Scientist: How does a nanobody grip a patch where exposed backbone and nonpolar side chains lie among charges of both signs? That is the problem on UPF0235 protein A3H29_11520, from unclassified Acidobacteriota.

Target sequence: MLADPAAEMIAPAPGGVLLAVRIVPRAGRSGVAGIRDGALLVRVNAPPVEGAANAELIEVLARLLDVPKRAVTIVAGERSRLKRVRVEGMTVEDVNAKCRMPNAQ

Starting nanobody: QVQLVESGGGLVRPGGSLRLSCAASGSIFNFGNMGWYRQAPGKQRELVARIFSSGSTFYADSVKGRFTISRDNAKNAVYLQMNSLKPEDTAVYYCNAFSSGYTNSEYWGQGTQVTVSS

In silico complex, binder last:
Amino acid sequence: MLADPAAEMIAPAPGGVLLAVRIVPRAGRSGVAGIRDGALLVRVNAPPVEGAANAELIEVLARLLDVPKRAVTIVAGERSRLKRVRVEGMTVEDVNAKCRMPNAQ
Amino acid sequence: QVQLVESGGGLVRPGGSLRLSCAASGSIFNFGNMGWYRQAPGKQRELVARIFSSGSTFYADSVKGRFTISRDNAKNAVYLQMNSLKPEDTAVYYCNAFSSGYTNSEYWGQGTQVTVSS
């Protein structure tokens, strides 16, 4: 299995996808800021402490992907700016499309 | 205020087909996604299929190629065509509607029983 930058950011998983995310805390506004180093870059207003930034990240991603917050789970990197996030009920193609066109919402 | 009403469940033999319908009533507006979940006795509710307002769809692996979700926005209705039914598809099927808009609203139907048995 060959690694692909797009495949590494978004990978298939049972019931959905895994998504690589890098947060930028205390950014002044929240939202998707692009793709960098194989991860989705997400700005959050919250400080970089585990609970506040993670909750805001889940809200940003749920809105981007148009899914309930319960469909979005941080599965690794809860105390890190680089996180792995599981998204239930979406395909790799759908997530990739929404990540590349966040203003289409 | 918003109610989702499922219909079309019933008893069917293996290999048969059913079409579930979900109609929204009350004060309703466009939802960003709608879907079908199912729950068998003693199991957790699981996502079966989802359809977004864009028309994009998702299916659980266990139903791919057999089930088709569709949406009629003019009638505020969602359908699940279930073909090649198997006993393991036996469950209560629930309609779900979600909007990630200003109020983040989510609604569930009361459920309709689907039983696949010889």

Colleague: Any polar group it buries needs a partner to replace the water it loses. All the structures and binding verdicts here are predictions, with no experiment behind them. Numbering runs sequentially along each chain, and each mutant is compared with the parent, the best design so far.

Scientist: Before I order G32A with F58V, do they hurt predicted binding?

Colleague: Yes, badly, and no reliable pose emerges. In the parent, CDR1's G32 only grazes target D66, while CDR2's F58 lies against target G15, G89 and M90. Glycines leave backbone open to a flat ring, which valine probably cannot cover, though G32A may share the blame.

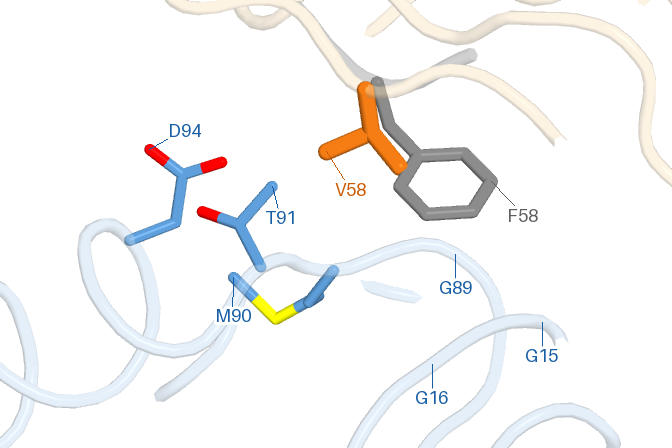
F58V near target G15, G89 and M90, with the old side chain gray, the new one orange and target residues blue. Only one of the repeated predictions is pictured each time, with dashes for its possible hydrogen bonds; the description keeps to bonds found in a majority of the models.

Scientist: How do G32A, S56R and E106N affect the predicted favourability of binding?

Colleague: It falls sharply, leaving no trustworthy placement. The parent's S56, in CDR2, hydrogen-bonds to target D94, and its E106, in CDR3, forms a salt bridge with target R70. Asparagine gives up that charge, and arginine may be too long for the serine's place, despite complementing aspartate.

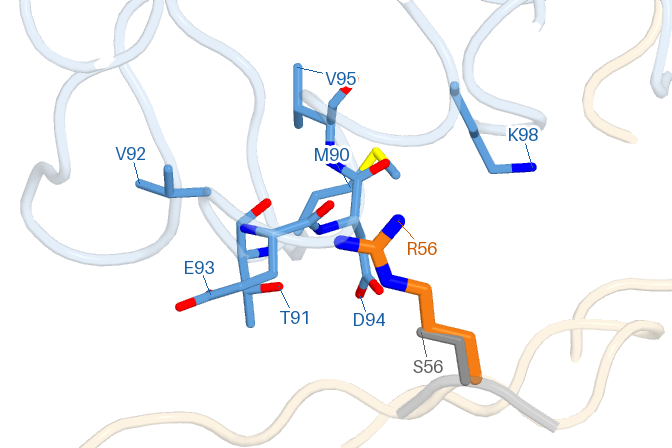
S56R laid onto the parent's pose, near target T91, E93 and D94.

Scientist: Does F52K with S100W improve binding, or is it a liability?

Colleague: Neither; it's predicted to be about neutral. CDR2's F52 rests against target D66, V67 and M90, whereas lysine makes a salt bridge with D66 and hydrogen-bonds to the L65 and D66 backbone. In CDR3, S100 loses its bond to target D66, but tryptophan spreads over E59, A62, R63, D66 and K69 and bonds to backbone. Binder R50 also trades its bond to target E88's backbone for a salt bridge with D94. Gains and losses seem to cancel, and the parent stays.

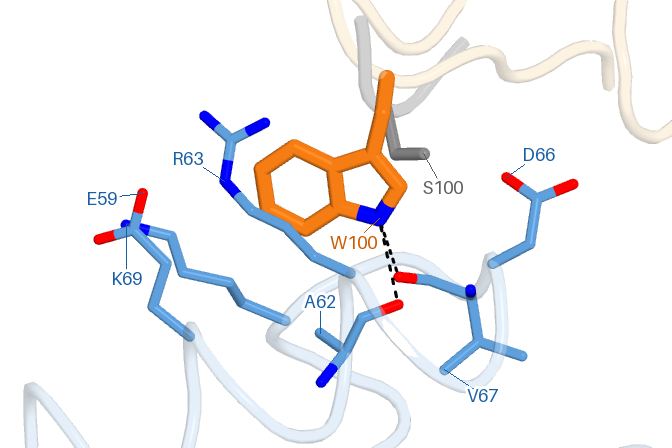
S100W among target E59, A62, R63, D66 and K69.

Scientist: How would you categorise F29S with F98Y for affinity?

Colleague: Roughly affinity-neutral in the prediction, so neither is kept. Position 29 in CDR1 has no steady contact either way. In CDR3, tyrosine preserves F98's fit against target D66, V67 and P68 and adds a hydrogen bond to V67's backbone, without evident benefit.

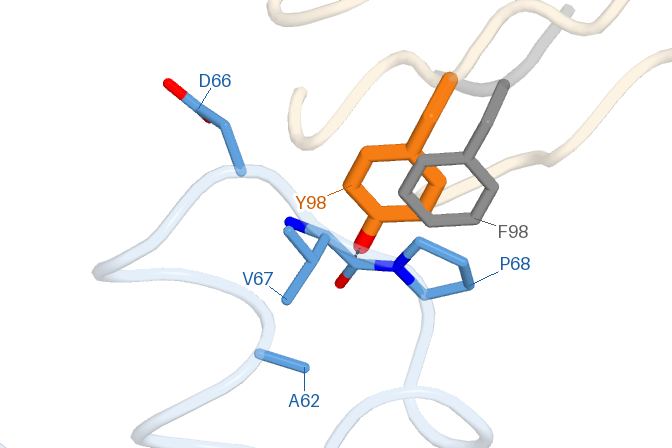
F98Y beside target A62, D66, V67 and P68.

Scientist: Would T57A with F98S hurt binding?

Colleague: Yes, predicted binding suffers greatly, and no dependable complex forms. CDR2's T57 only brushes target T91 and D94. I suspect F98S more, since serine cannot replace a ring lying across target D66, V67 and P68.

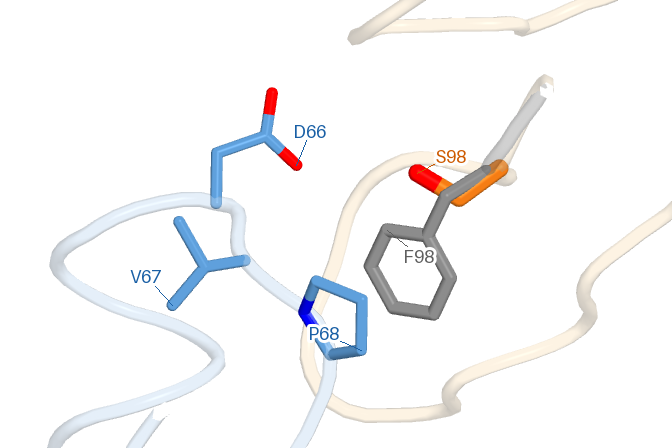
F98S laid onto the parent's pose, beside target D66, V67 and P68.

Scientist: What happens to the favourability of binding with F58S, S100R and G101W?

Colleague: It is computed to drop steeply, with the pose unresolved. The binder loses its ring against target G15, G89 and M90, and the S100 hydroxyl that bonds to target D66. CDR3's G101 has no steady contact to lose. Since tryptophan fits at 100 in an earlier mutant, bulk there is an unlikely explanation by itself; the missing ring is more plausible.

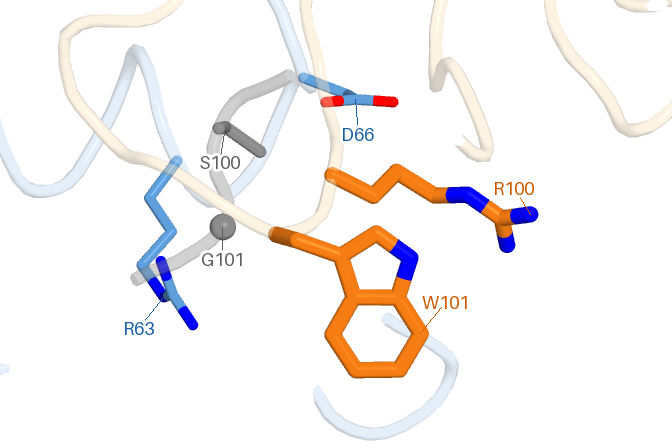
S100R and G101W laid onto the parent's pose, near target R63 and D66.

Scientist: Are R50K, F58V and F98W together an improvement or a liability?

Colleague: A large predicted liability, with no credible pose. CDR2's R50 sits near the like charge of target R70, but hydrogen-bonds to the backbone of target E88 and G89. Lysine keeps the charge without arginine's broad array of donors. Both phenylalanine contacts change too, so the causes can't be separated.

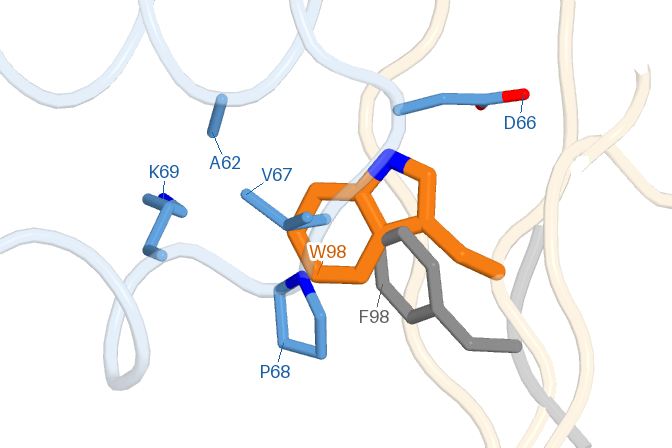
F98W near target D66, V67, P68 and K69.

Scientist: Categorise N33S, F98Y and N104S as a set.

Colleague: Affinity-enhancing, by prediction, and this becomes the parent. CDR1's S33 keeps asparagine's hydrogen bond to target D66's backbone, and Y98 still covers target D66, V67 and P68. CDR3's S104 bonds to target R63, where asparagine had no steady partner, and binder R50 now leans on target V67. The small serines may allow closer seating, but no replacement earns the credit alone.

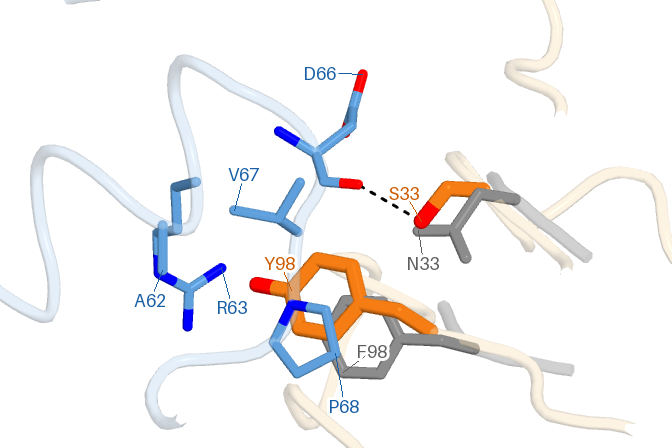
F98Y and N33S beside target R63, D66, V67 and P68.

Scientist: Before R50S, F52I and E106D go on an order sheet, do they hurt binding?

Colleague: Yes, severely in the model, which finds no convincing pose. Serine is too short to copy R50's bonds to the backbone of target E88 and G89. Isoleucine changes the shape facing target V67 and M90, and aspartate keeps E106's charge with less reach toward target R70. Any of these could matter.

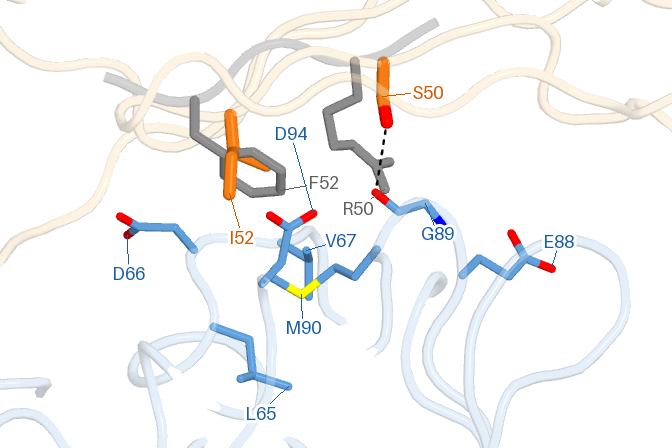
F52I and R50S near target V67, E88, G89 and M90.

Scientist: How does favourability respond to S56Y with S104E?

Colleague: The predicted value goes far down, and the placement becomes uncertain. Both parent serines make hydrogen bonds, S56 to target D94 and S104 to target R63. Glutamate could in principle pair with that arginine, but tyrosine carries its hydroxyl much farther out than serine, perhaps overshooting D94.

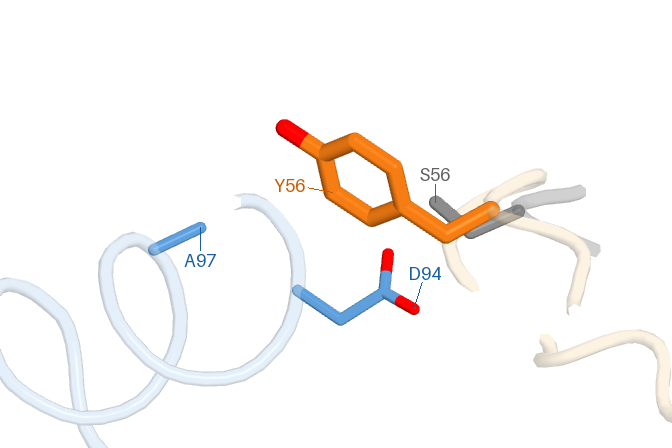
S56Y near target D94 and A97.

Scientist: Does F52Y with S56L help, or is it a liability?

Colleague: It's a serious liability in the prediction, with no settled pose. Leucine cannot donate S56's hydrogen bond to target D94. Tyrosine adds a hydroxyl where F52 meets target D66, V67 and M90. Lysine is tolerated there alongside S100W, so polarity alone is a poor explanation.

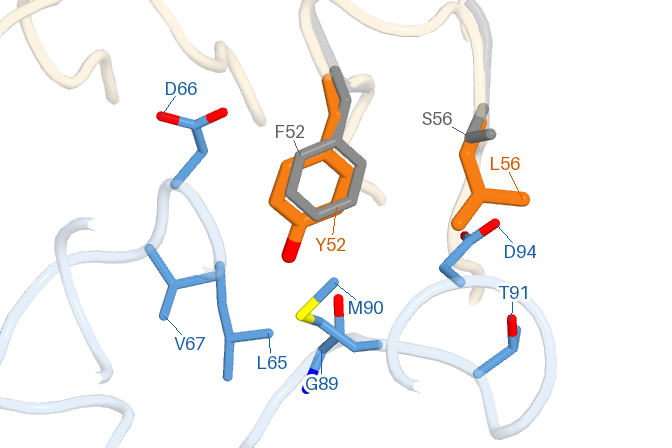
F52Y and S56L laid onto the parent's pose, near target D66, V67, M90 and D94.

Scientist: Which affinity category fits R50Q, Y98W and S100G?

Colleague: Strongly affinity-reducing, as modelled, and no pose is reliable. Glutamine lacks R50's charge and reach toward target E88 and G89, and tryptophan may be oversized against target V67 and P68. In this parent S100 bonds to target R63 through its backbone, which glycine retains, though it could loosen the loop.

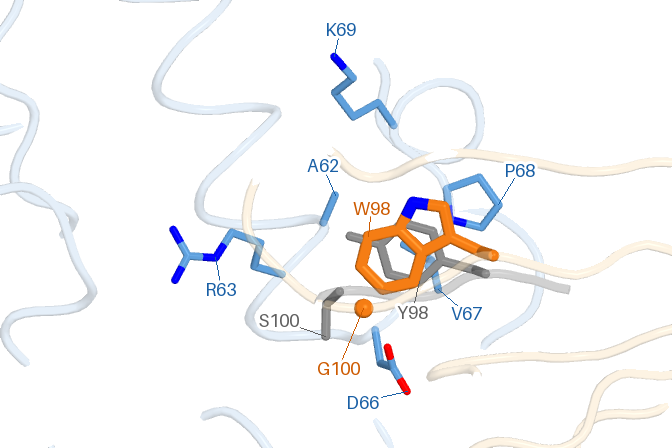
Y98W and S100G near target R63, D66, V67 and P68.

Scientist: Would S33T, S56G and G101S together hurt binding?

Colleague: Yes, predicted binding suffers. T33 actually adds hydrogen bonding to target D66, but G56 merely skims target D94, and S101 loses glycine's faint contact with target R63. The bonds from binder S100 and S104 to R63 also go, as does framework L47's contact with target E88. A local gain apparently cannot repay those losses.

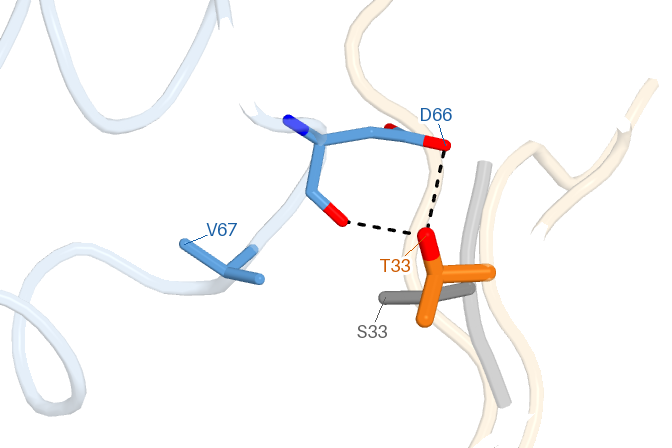
S33T beside target D66 and V67.

Scientist: How do S56Y, F58S and Y98L affect favourability?

Colleague: It is predicted to plunge, and the nanobody sits differently. Y56 leaves target D94 for D66, V67 and P68, while S58 leaves target G15, G89 and M90 for D66. L98 moves the opposite way, onto target G89, M90 and T91. The loops roughly swap patches, suggesting that the parent's side chains help set its orientation.

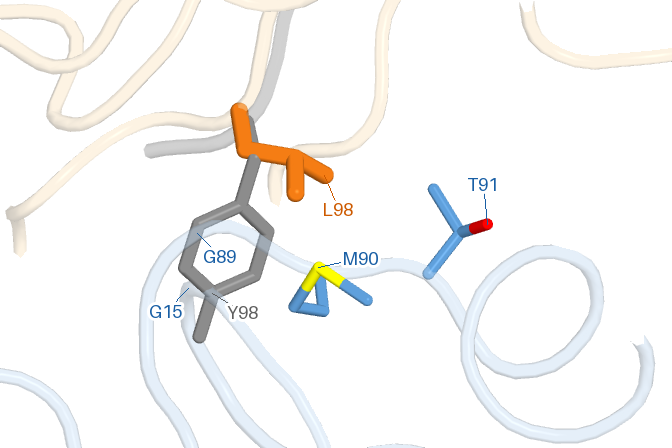
Y98L near target G89, M90 and T91, with the old binder laid onto the new pose.

Scientist: Is N30R with E106T a gain or a liability?

Colleague: A predicted liability. Position 30 in CDR1 makes no steady contact before or after. T106 still touches target P68 but loses the salt bridge to target R70, which now has the positive framework R45 nearby. That worsened charge balance is the likeliest cause.

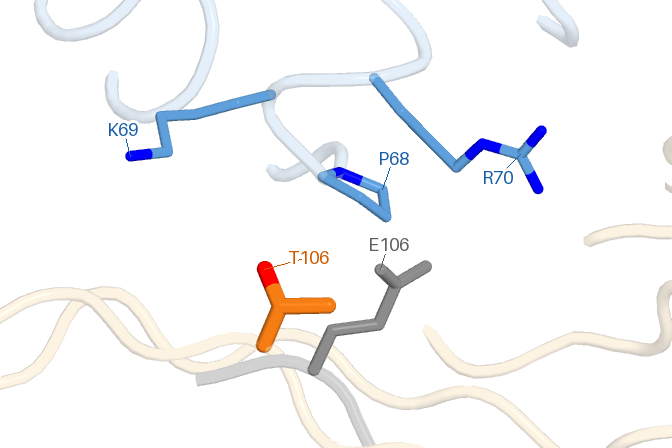
E106T beside target P68, K69 and R70.

Scientist: Categorise N96S with Y102T, both in CDR3.

Colleague: Affinity-enhancing in the prediction, so both are kept. S96 gives up asparagine's marginal contact with target P68 and R70. T102 just reaches target R63, where tyrosine had no steady contact, and binder S104 loses its bond to R63. The contacts don't explain this gain.

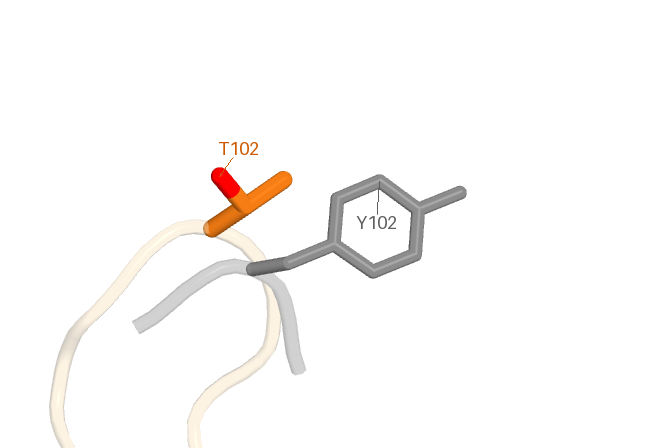
Y102T, with no target residue close enough to be drawn.

Scientist: Which design comes out best overall?

Colleague: That one, carrying N33S, N96S, F98Y, Y102T and N104S. Its modelled interface is confident, and predicted binding is far better than at the start.

Final nanobody: QVQLVESGGGLVRPGGSLRLSCAASGSIFNFGSMGWYRQAPGKQRELVARIFSSGSTFYADSVKGRFTISRDNAKNAVYLQMNSLKPEDTAVYYCSAYSSGTTSSEYWGQGTQVTVSS

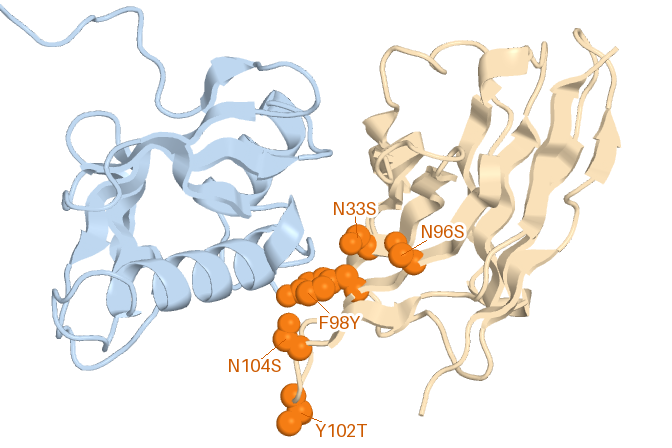
The whole final complex, with the target pale blue, the binder pale orange and side chains that differ from the start as orange spheres.

Scientist: So what does this target want from a binder?

Colleague: The predictions favour phenylalanine at binder position 58 against target G15, G89 and M90, and phenylalanine or tyrosine at 98 across target D66, V67 and P68. F52 lies between them, with lysine tolerated in the company of S100W.

Around those rings, they favour polar groups of the right reach: binder R50 for the target's E88 and G89 backbone, S56 for target D94, S33 for target D66's backbone, and E106 for target R70, which framework Y37 and W108 also contact. The backbone of binder S100 and G101 holds target R63.

They disfavour mutants that shrink the ring at 58, put serine, leucine or tryptophan at 98, or replace R50, S56 or E106, even conservatively. The gains come with small polar residues in CDR1 and CDR3, while those main contacts stay in place. Every mutant combines replacements, so each single-position preference remains an inference.